The target was the regulatory protein RecX from Aquirufa, or possibly one domain of it. The site was a mostly helical surface on which aromatic and aliphatic side chains lay among lysines, arginines and glutamates.

Target sequence: MKSEVLQKLARYCAYQERCKWEIQVKMDSFLVLPEDQQAYLDWLEDNNYLNQERFARLFVRSKFNQKSWGRNKIKFELKRLQVSDALVQTALSELRELPYESTLESMLNEKFKHLKDLNDWAKKQKCYQYAMRKGFEPDLISLYIQQLN

Starting nanobody (VHH): ELQLVESGGGLVQAGGSLTVSCAASGRTFDYYDLGWSRQAPGKERELVAGIEDDGSTKYADSVKGRFTISRDNAKNTLYLQMNSLKPEDTAMYYCAAKLRSISDIWILDMFNYWGQGTQVTVSG

In silico complex, binder last:
């Protein structure tokens, strides 16, 4: 392992929490051969720069708080980042400490309030599609859609 | 592996308009936040515009109101519409991509994939 590459990777991880795949892509950009990459990953893990569970938990909290993503979108995106199914399930437990249902309710009310020149049925359809794109569960969306006026 | 190819550069008169585009191959844009940077002769590369998959955009102050970034994930193409062009907009324009992850930090070091660039020259 080259000391210069380790220092660059450590700074990359210290700047922001990284998943394993992000680090592998960064190593490719440094022209680290695939057969050499595992040694760098092992070093980063041993020195606490890389932790897939820590990344996944922070991802859940950050995307919920910053983008109002629902459980289905967060799960999908973690899997696309190559986080294991077991870690995805562990990380999703972070939502238990967050105002998940009240955020959905507030998001739907805000969307409904700002829709113009539509009847209530059309507004509710747009709100439903909006919450679906955010990754909220259909049955939960339907519950709060019924309360809009 | 994601590969990026820019096109649409050329010579344009000051006050004119131009659109540059970036085509992706190897992978789709679905996983990525996208951006444009530029490098004028003798200057450092700078981020010009960025776009997330939800349509959220960011612009450098020097181009705000004049440039529009857009993406078409179905065509695997990124666009930069440049209006009211000035001579100081003359630069090599580079398409860039980064994995969508936790942070929305928009600095050059966050981008992992770059195109070869397309030259834009504004005369007058």

Residues are numbered sequentially along each chain, not by an antibody scheme. All structures and outcomes were computed, and none was confirmed by experiment. Each candidate was made by mutating the template, meaning the best design up to that point.

## Candidate 1: S101F and I107V

Consider S101F with I107V, which greatly worsened predicted binding. In the binder's CDR3, Ser101 had hydrogen-bonded to target Glu22 and shared a backbone hydrogen bond with target Lys63, while Ile107 rested on target Tyr15. The candidate could not be placed reliably on the target. A phenyl ring may have been too bulky for the serine's space, but the mutations were not tested apart.

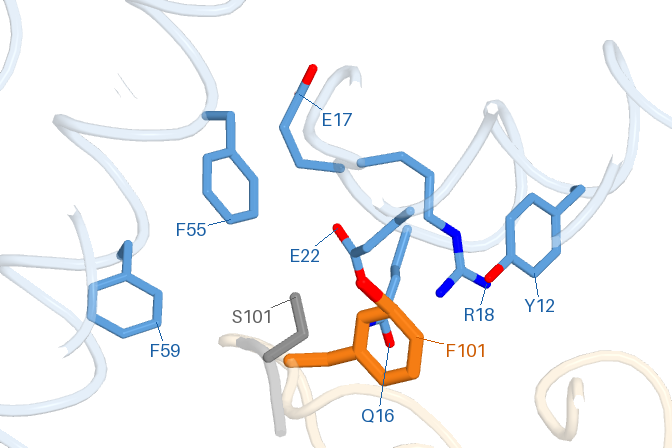
S101F near target Gln16, Glu22, Phe55 and Phe59, with the old side chain gray, the new one orange and target residues blue. Throughout, dashed lines are the polar contacts of just the one model drawn; only those that persist from model to model count as bonds in the text.

## Candidate 2: L99R and I105W

With L99R and I105W installed, the nanobody was predicted to be a far inferior binder. Its CDR3 residue Leu99 had packed against target Trp21, Glu22 and Val25, and its Ile105 against target Tyr15. No dependable complex emerged. Either a charge on a largely nonpolar patch or a much larger ring could have disrupted that packing.

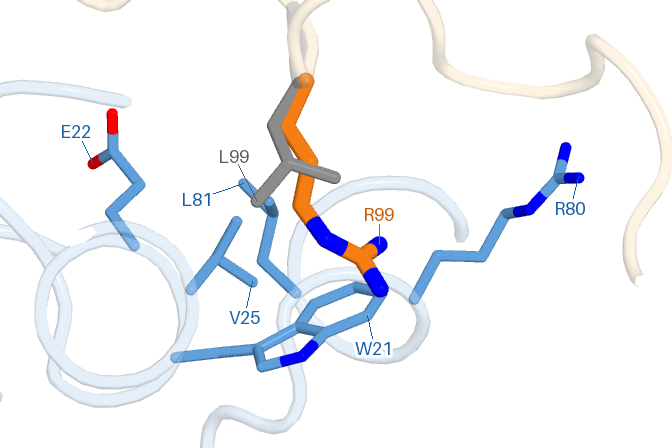
L99R laid onto the template's pose, near target Trp21, Glu22 and Val25.

## Candidate 3: Y31D and I102P

Set against the template, the Y31D and I102P candidate was modelled to bind far more weakly. Binder Tyr31, in CDR1, had leaned on target Trp21 and Arg80, and binder Ile102, in CDR3, on target Glu17, Phe55, Leu58 and Phe59. The new arrangement was too uncertain to interpret. Aspartate removed an aromatic surface and proline restricted the loop's backbone, and either might have contributed.

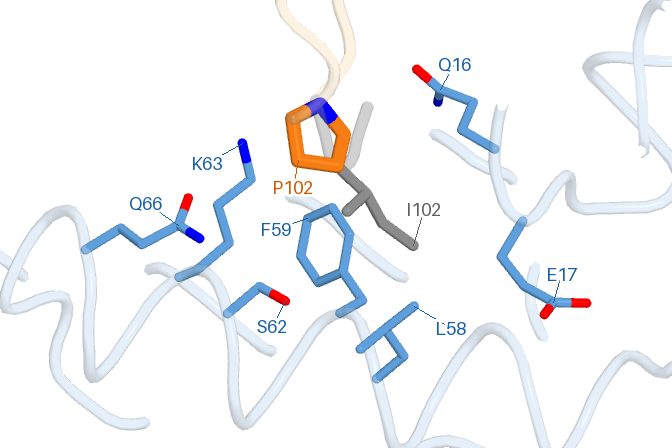
I102P beside target Glu17, Leu58 and Phe59.

## Candidate 4: S101D

The binder was altered by S101D alone, and its predicted grip was greatly loosened. The template's complex, with binder Ser101 bonded to target Glu22 and Lys63, gave way to no well-defined arrangement. Repulsion from Glu22 was plausible, though limited room would also account for the phenylalanine in candidate 1.

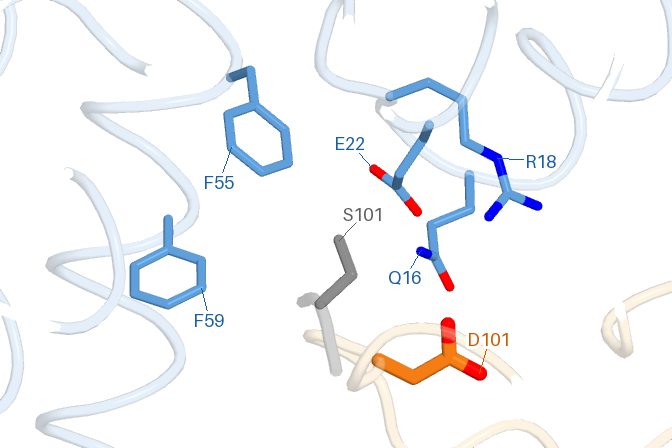
S101D laid onto the template's pose, near target Arg18, Glu22 and Phe55.

## Candidate 5: D54N and S103G

Once D54N and S103G were introduced, binding was expected to fall far below the template's. Binder Asp54, in CDR2, had only grazed target Lys67, whereas binder Ser103, in CDR3, had packed against target Gln16 and hydrogen-bonded to it. No trustworthy placement was found. Glycine may have made the loop too flexible, or the lost negative charge may have mattered near the target's lysines.

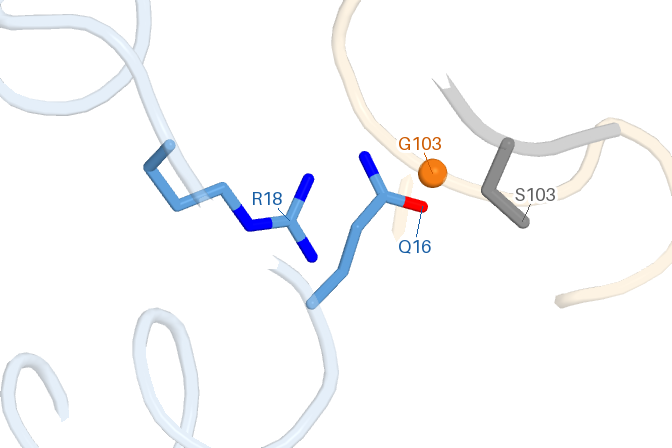
S103G laid onto the template's pose, beside target Gln16 and Arg18.

## Candidate 6: Y31D and L99M

With Y31D and L99M present, the binder's predicted hold stayed about the same, and the template was kept. Binder Asp31 gave up tyrosine's contact with target Trp21, but still packed against target Arg80 and added a salt bridge to it. Binder Met99 covered target Trp21, Glu22 and Val25 as leucine had, consistent with their similar size and nonpolar character. This made proline the likelier problem in candidate 3, unless methionine was compensating for Y31D here.

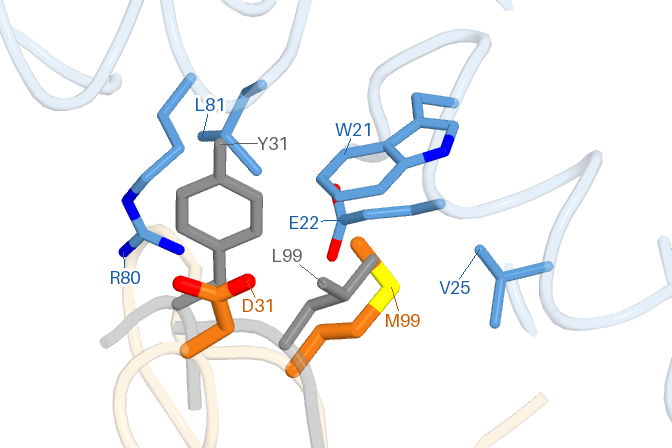
L99M and Y31D with target Trp21, Glu22, Val25 and Arg80.

## Candidate 7: Y31E and I102W

Consider Y31E with I102W, which made computed binding much worse. Binder Tyr31 had contacted target Trp21 and Arg80, and binder Ile102 the hydrophobic cluster of target Phe55, Leu58 and Phe59. Their replacements could not be positioned with confidence. Since an acid at position 31 had been tolerated in candidate 6, an oversized tryptophan was the more likely cause.

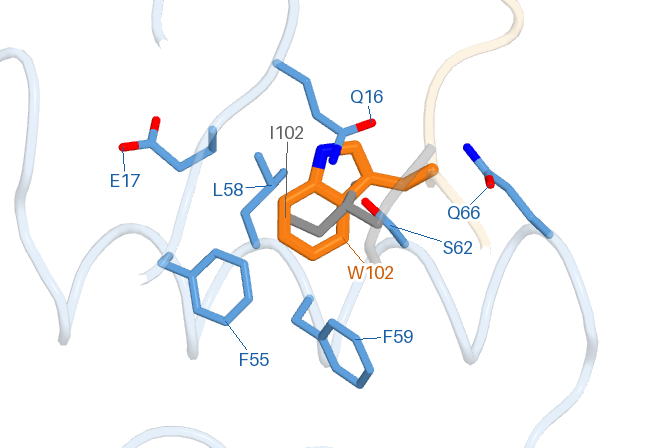
I102W beside target Phe55, Leu58, Phe59 and Ser62.

## Candidate 8: S101W

With S101W installed, the nanobody was modelled as a much poorer binder. Serine's hydrogen bonds to target Glu22 and Lys63 had no reliable counterpart, because the whole complex became uncertain. An acid and a large aromatic had now each scored poorly alone at this position, suggesting a constraint on size more than on charge.

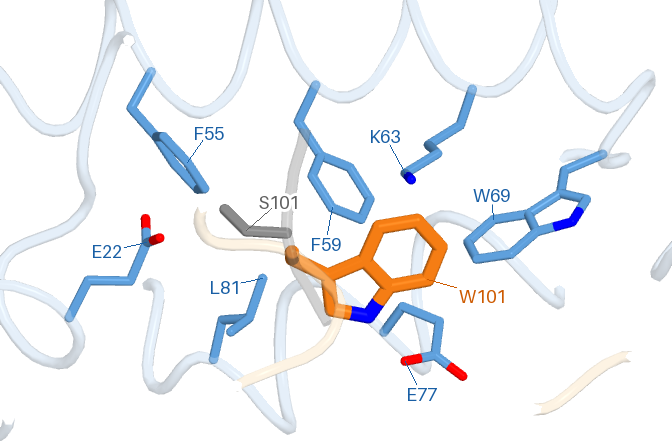
S101W laid onto the template's pose, among target Glu22, Phe55, Phe59 and Lys63.

## Candidate 9: D104W and N112Y

Compared with the template, the D104W and N112Y candidate was predicted to bind much more weakly. In the binder's CDR3, Asp104 had formed a salt bridge with target Lys67, and Asn112 had rested on target Val25. No convincing binding mode remained. Tryptophan could not preserve the ion pair, and either new ring might have crowded the interface.

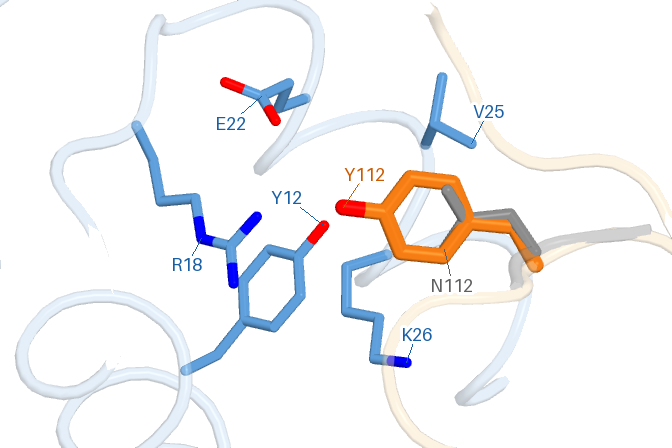
N112Y laid onto the template's pose, near target Glu22, Val25 and Lys26.

## Candidate 10: M110D

The binder was altered by M110D, which greatly tightened its predicted grip, and this candidate became the template. Binder Met110, in CDR3, had lain against target Tyr15 and Arg18. Aspartate instead formed a salt bridge with Arg18, suggesting that this spot was better served by a complementary charge than by nonpolar packing.

Other contacts shifted too. Binder Asn112 gained packing and a hydrogen bond with target Lys26, and binder Asp53 no longer sat close to the like charge of target Glu77. On the other hand, binder Arg100 approached target Lys73, binder Leu99 left target Val25, and binder Ser103 lost its hydrogen bond to target Gln16.

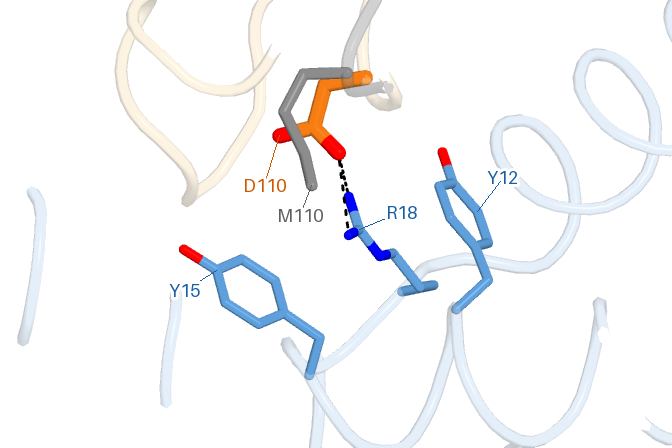
M110D with target Tyr12, Tyr15 and Arg18.

## Candidate 11: I102V

Once I102V was introduced, binding was expected to decrease relative to the new template. Valine touched the same target residues as isoleucine had there: Gln16, Phe55, Leu58 and Phe59. Elsewhere, binder Ile107 lost contact with target Tyr15. Being a carbon smaller, valine probably filled the hydrophobic cluster less completely.

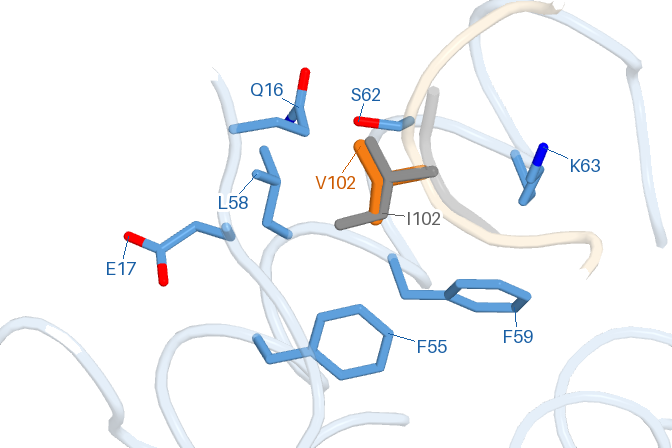
I102V beside target Gln16, Phe55, Leu58 and Phe59.

## Candidate 12: D30S and I102V

With D30S and I102V present, the binder's computed hold loosened. Binder Asp30, in CDR1, had made no steady contact, whereas Ser30 shared a backbone hydrogen bond with target Arg80. Binder Val102 stayed on the hydrophobic cluster and made backbone hydrogen bonds with target Gln16 and Lys63, though it stopped packing against Gln16.

Binder Ser103 also gained a backbone bond to target Gln16, and binder Asp104 a salt bridge to target Lys63, while binder Asp53 again neared target Glu77. These mostly favorable contacts did not explain the decline, which resembled that of I102V alone.

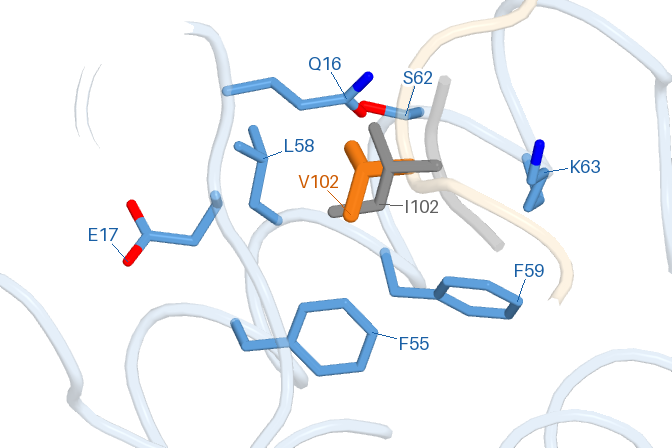
I102V with target Gln16, Phe55, Leu58, Phe59 and Lys63.

## Candidate 13: S101T and I102V

Against the template, the S101T and I102V candidate was predicted to bind far more weakly. Binder Thr101 kept the backbone bond to target Lys63 and the packing against Glu22, but lost serine's hydrogen bond to Glu22 and now pressed on target Phe55 and Leu81. Binder Val102 retained the hydrophobic cluster without target Gln16, and binder Asn112 let go of target Lys26. The drop exceeded that of I102V alone, suggesting that even an added methyl group crowded position 101.

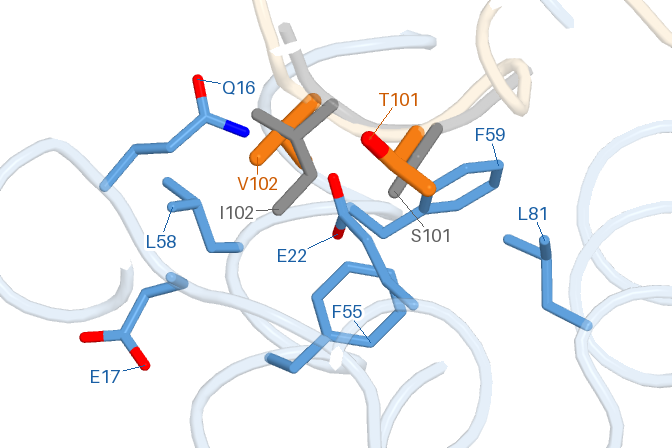
S101T and I102V among target Glu22, Phe55, Leu58, Phe59 and Leu81.

## Candidate 14: Y31E and L99W

Consider Y31E with L99W, which sharply worsened modelled binding. In the template, binder Tyr31 had packed against target Arg80 and shared a backbone hydrogen bond with it, while binder Leu99 sat on target Trp21 and Glu22. The candidate had no credible bound position. The tolerated acid and methionine pairing of candidate 6 hinted that tryptophan's bulk was at fault, although glutamate could not be excluded.

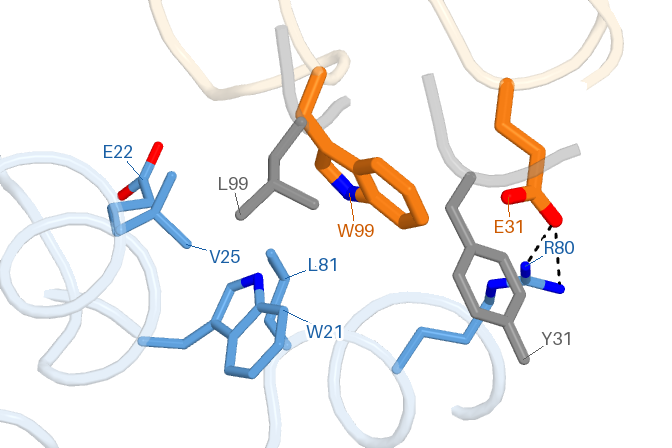
L99W and Y31E near target Trp21, Glu22, Val25 and Arg80.

## Candidate 15: D53S and N112A

With D53S and N112A installed, the nanobody was predicted to be a superior binder, and it became the template. In the binder's CDR2, Asp53 had only brushed target Lys73, and Ser53 was similarly marginal against target Glu77. Binder Ala112 still packed against target Val25 and Lys26, without asparagine's hydrogen bond to the lysine.

Binder Asp30 gained a salt bridge and a backbone hydrogen bond with target Arg80, binder Tyr31 regained target Trp21, and binder Arg100 no longer lay near the like charge of Arg80. The salt bridge from binder Asp54 to target Lys67 disappeared, as did the hydrogen bond from binder Ser101 to target Glu22. Smaller side chains may have let the loops settle differently, but neither mutation could be credited alone.

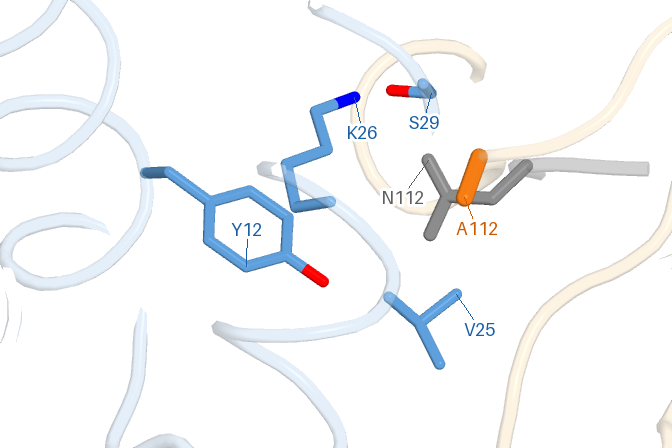
N112A beside target Tyr12, Val25, Lys26 and Ser29.

## The resulting design

Candidate 15 was the best design overall. It carried D53S, M110D and N112A, and its predicted binding was far better than the starting nanobody's.

Final sequence: ELQLVESGGGLVQAGGSLTVSCAASGRTFDYYDLGWSRQAPGKERELVAGIESDGSTKYADSVKGRFTISRDNAKNTLYLQMNSLKPEDTAMYYCAAKLRSISDIWILDDFAYWGQGTQVTVSG

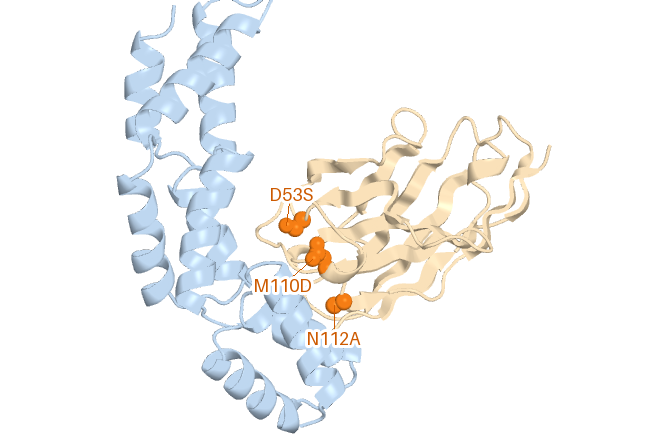
The final complex, with the target pale blue, the binder pale orange and side chains that differ from the start as orange spheres.

## What the predictions favored

CDR3 carried most of this confidently modelled interface. The predictions favored isoleucine at binder position 102, against target Phe55, Leu58 and Phe59, and a medium-sized nonpolar residue at 99, against target Trp21 and Val25. Serine was preferred at binder position 101, probably for its small size, since the final design did without its hydrogen bond to target Glu22.

Around this core, the predictions favored binder acids facing the target's basic residues. The clearest case was Asp110 with target Arg18, and the final complex also paired binder Asp104 with target Lys63 and Lys67, and binder Asp30 with target Arg80. Small residues at binder positions 53 and 112 were favored as a pair.

The predictions argued against enlarging binder Ser101 or shortening Ile102. With less certainty, because these mutations came with others, they also disfavored proline at 102, glycine at 103 and bulky aromatics introduced elsewhere in CDR3.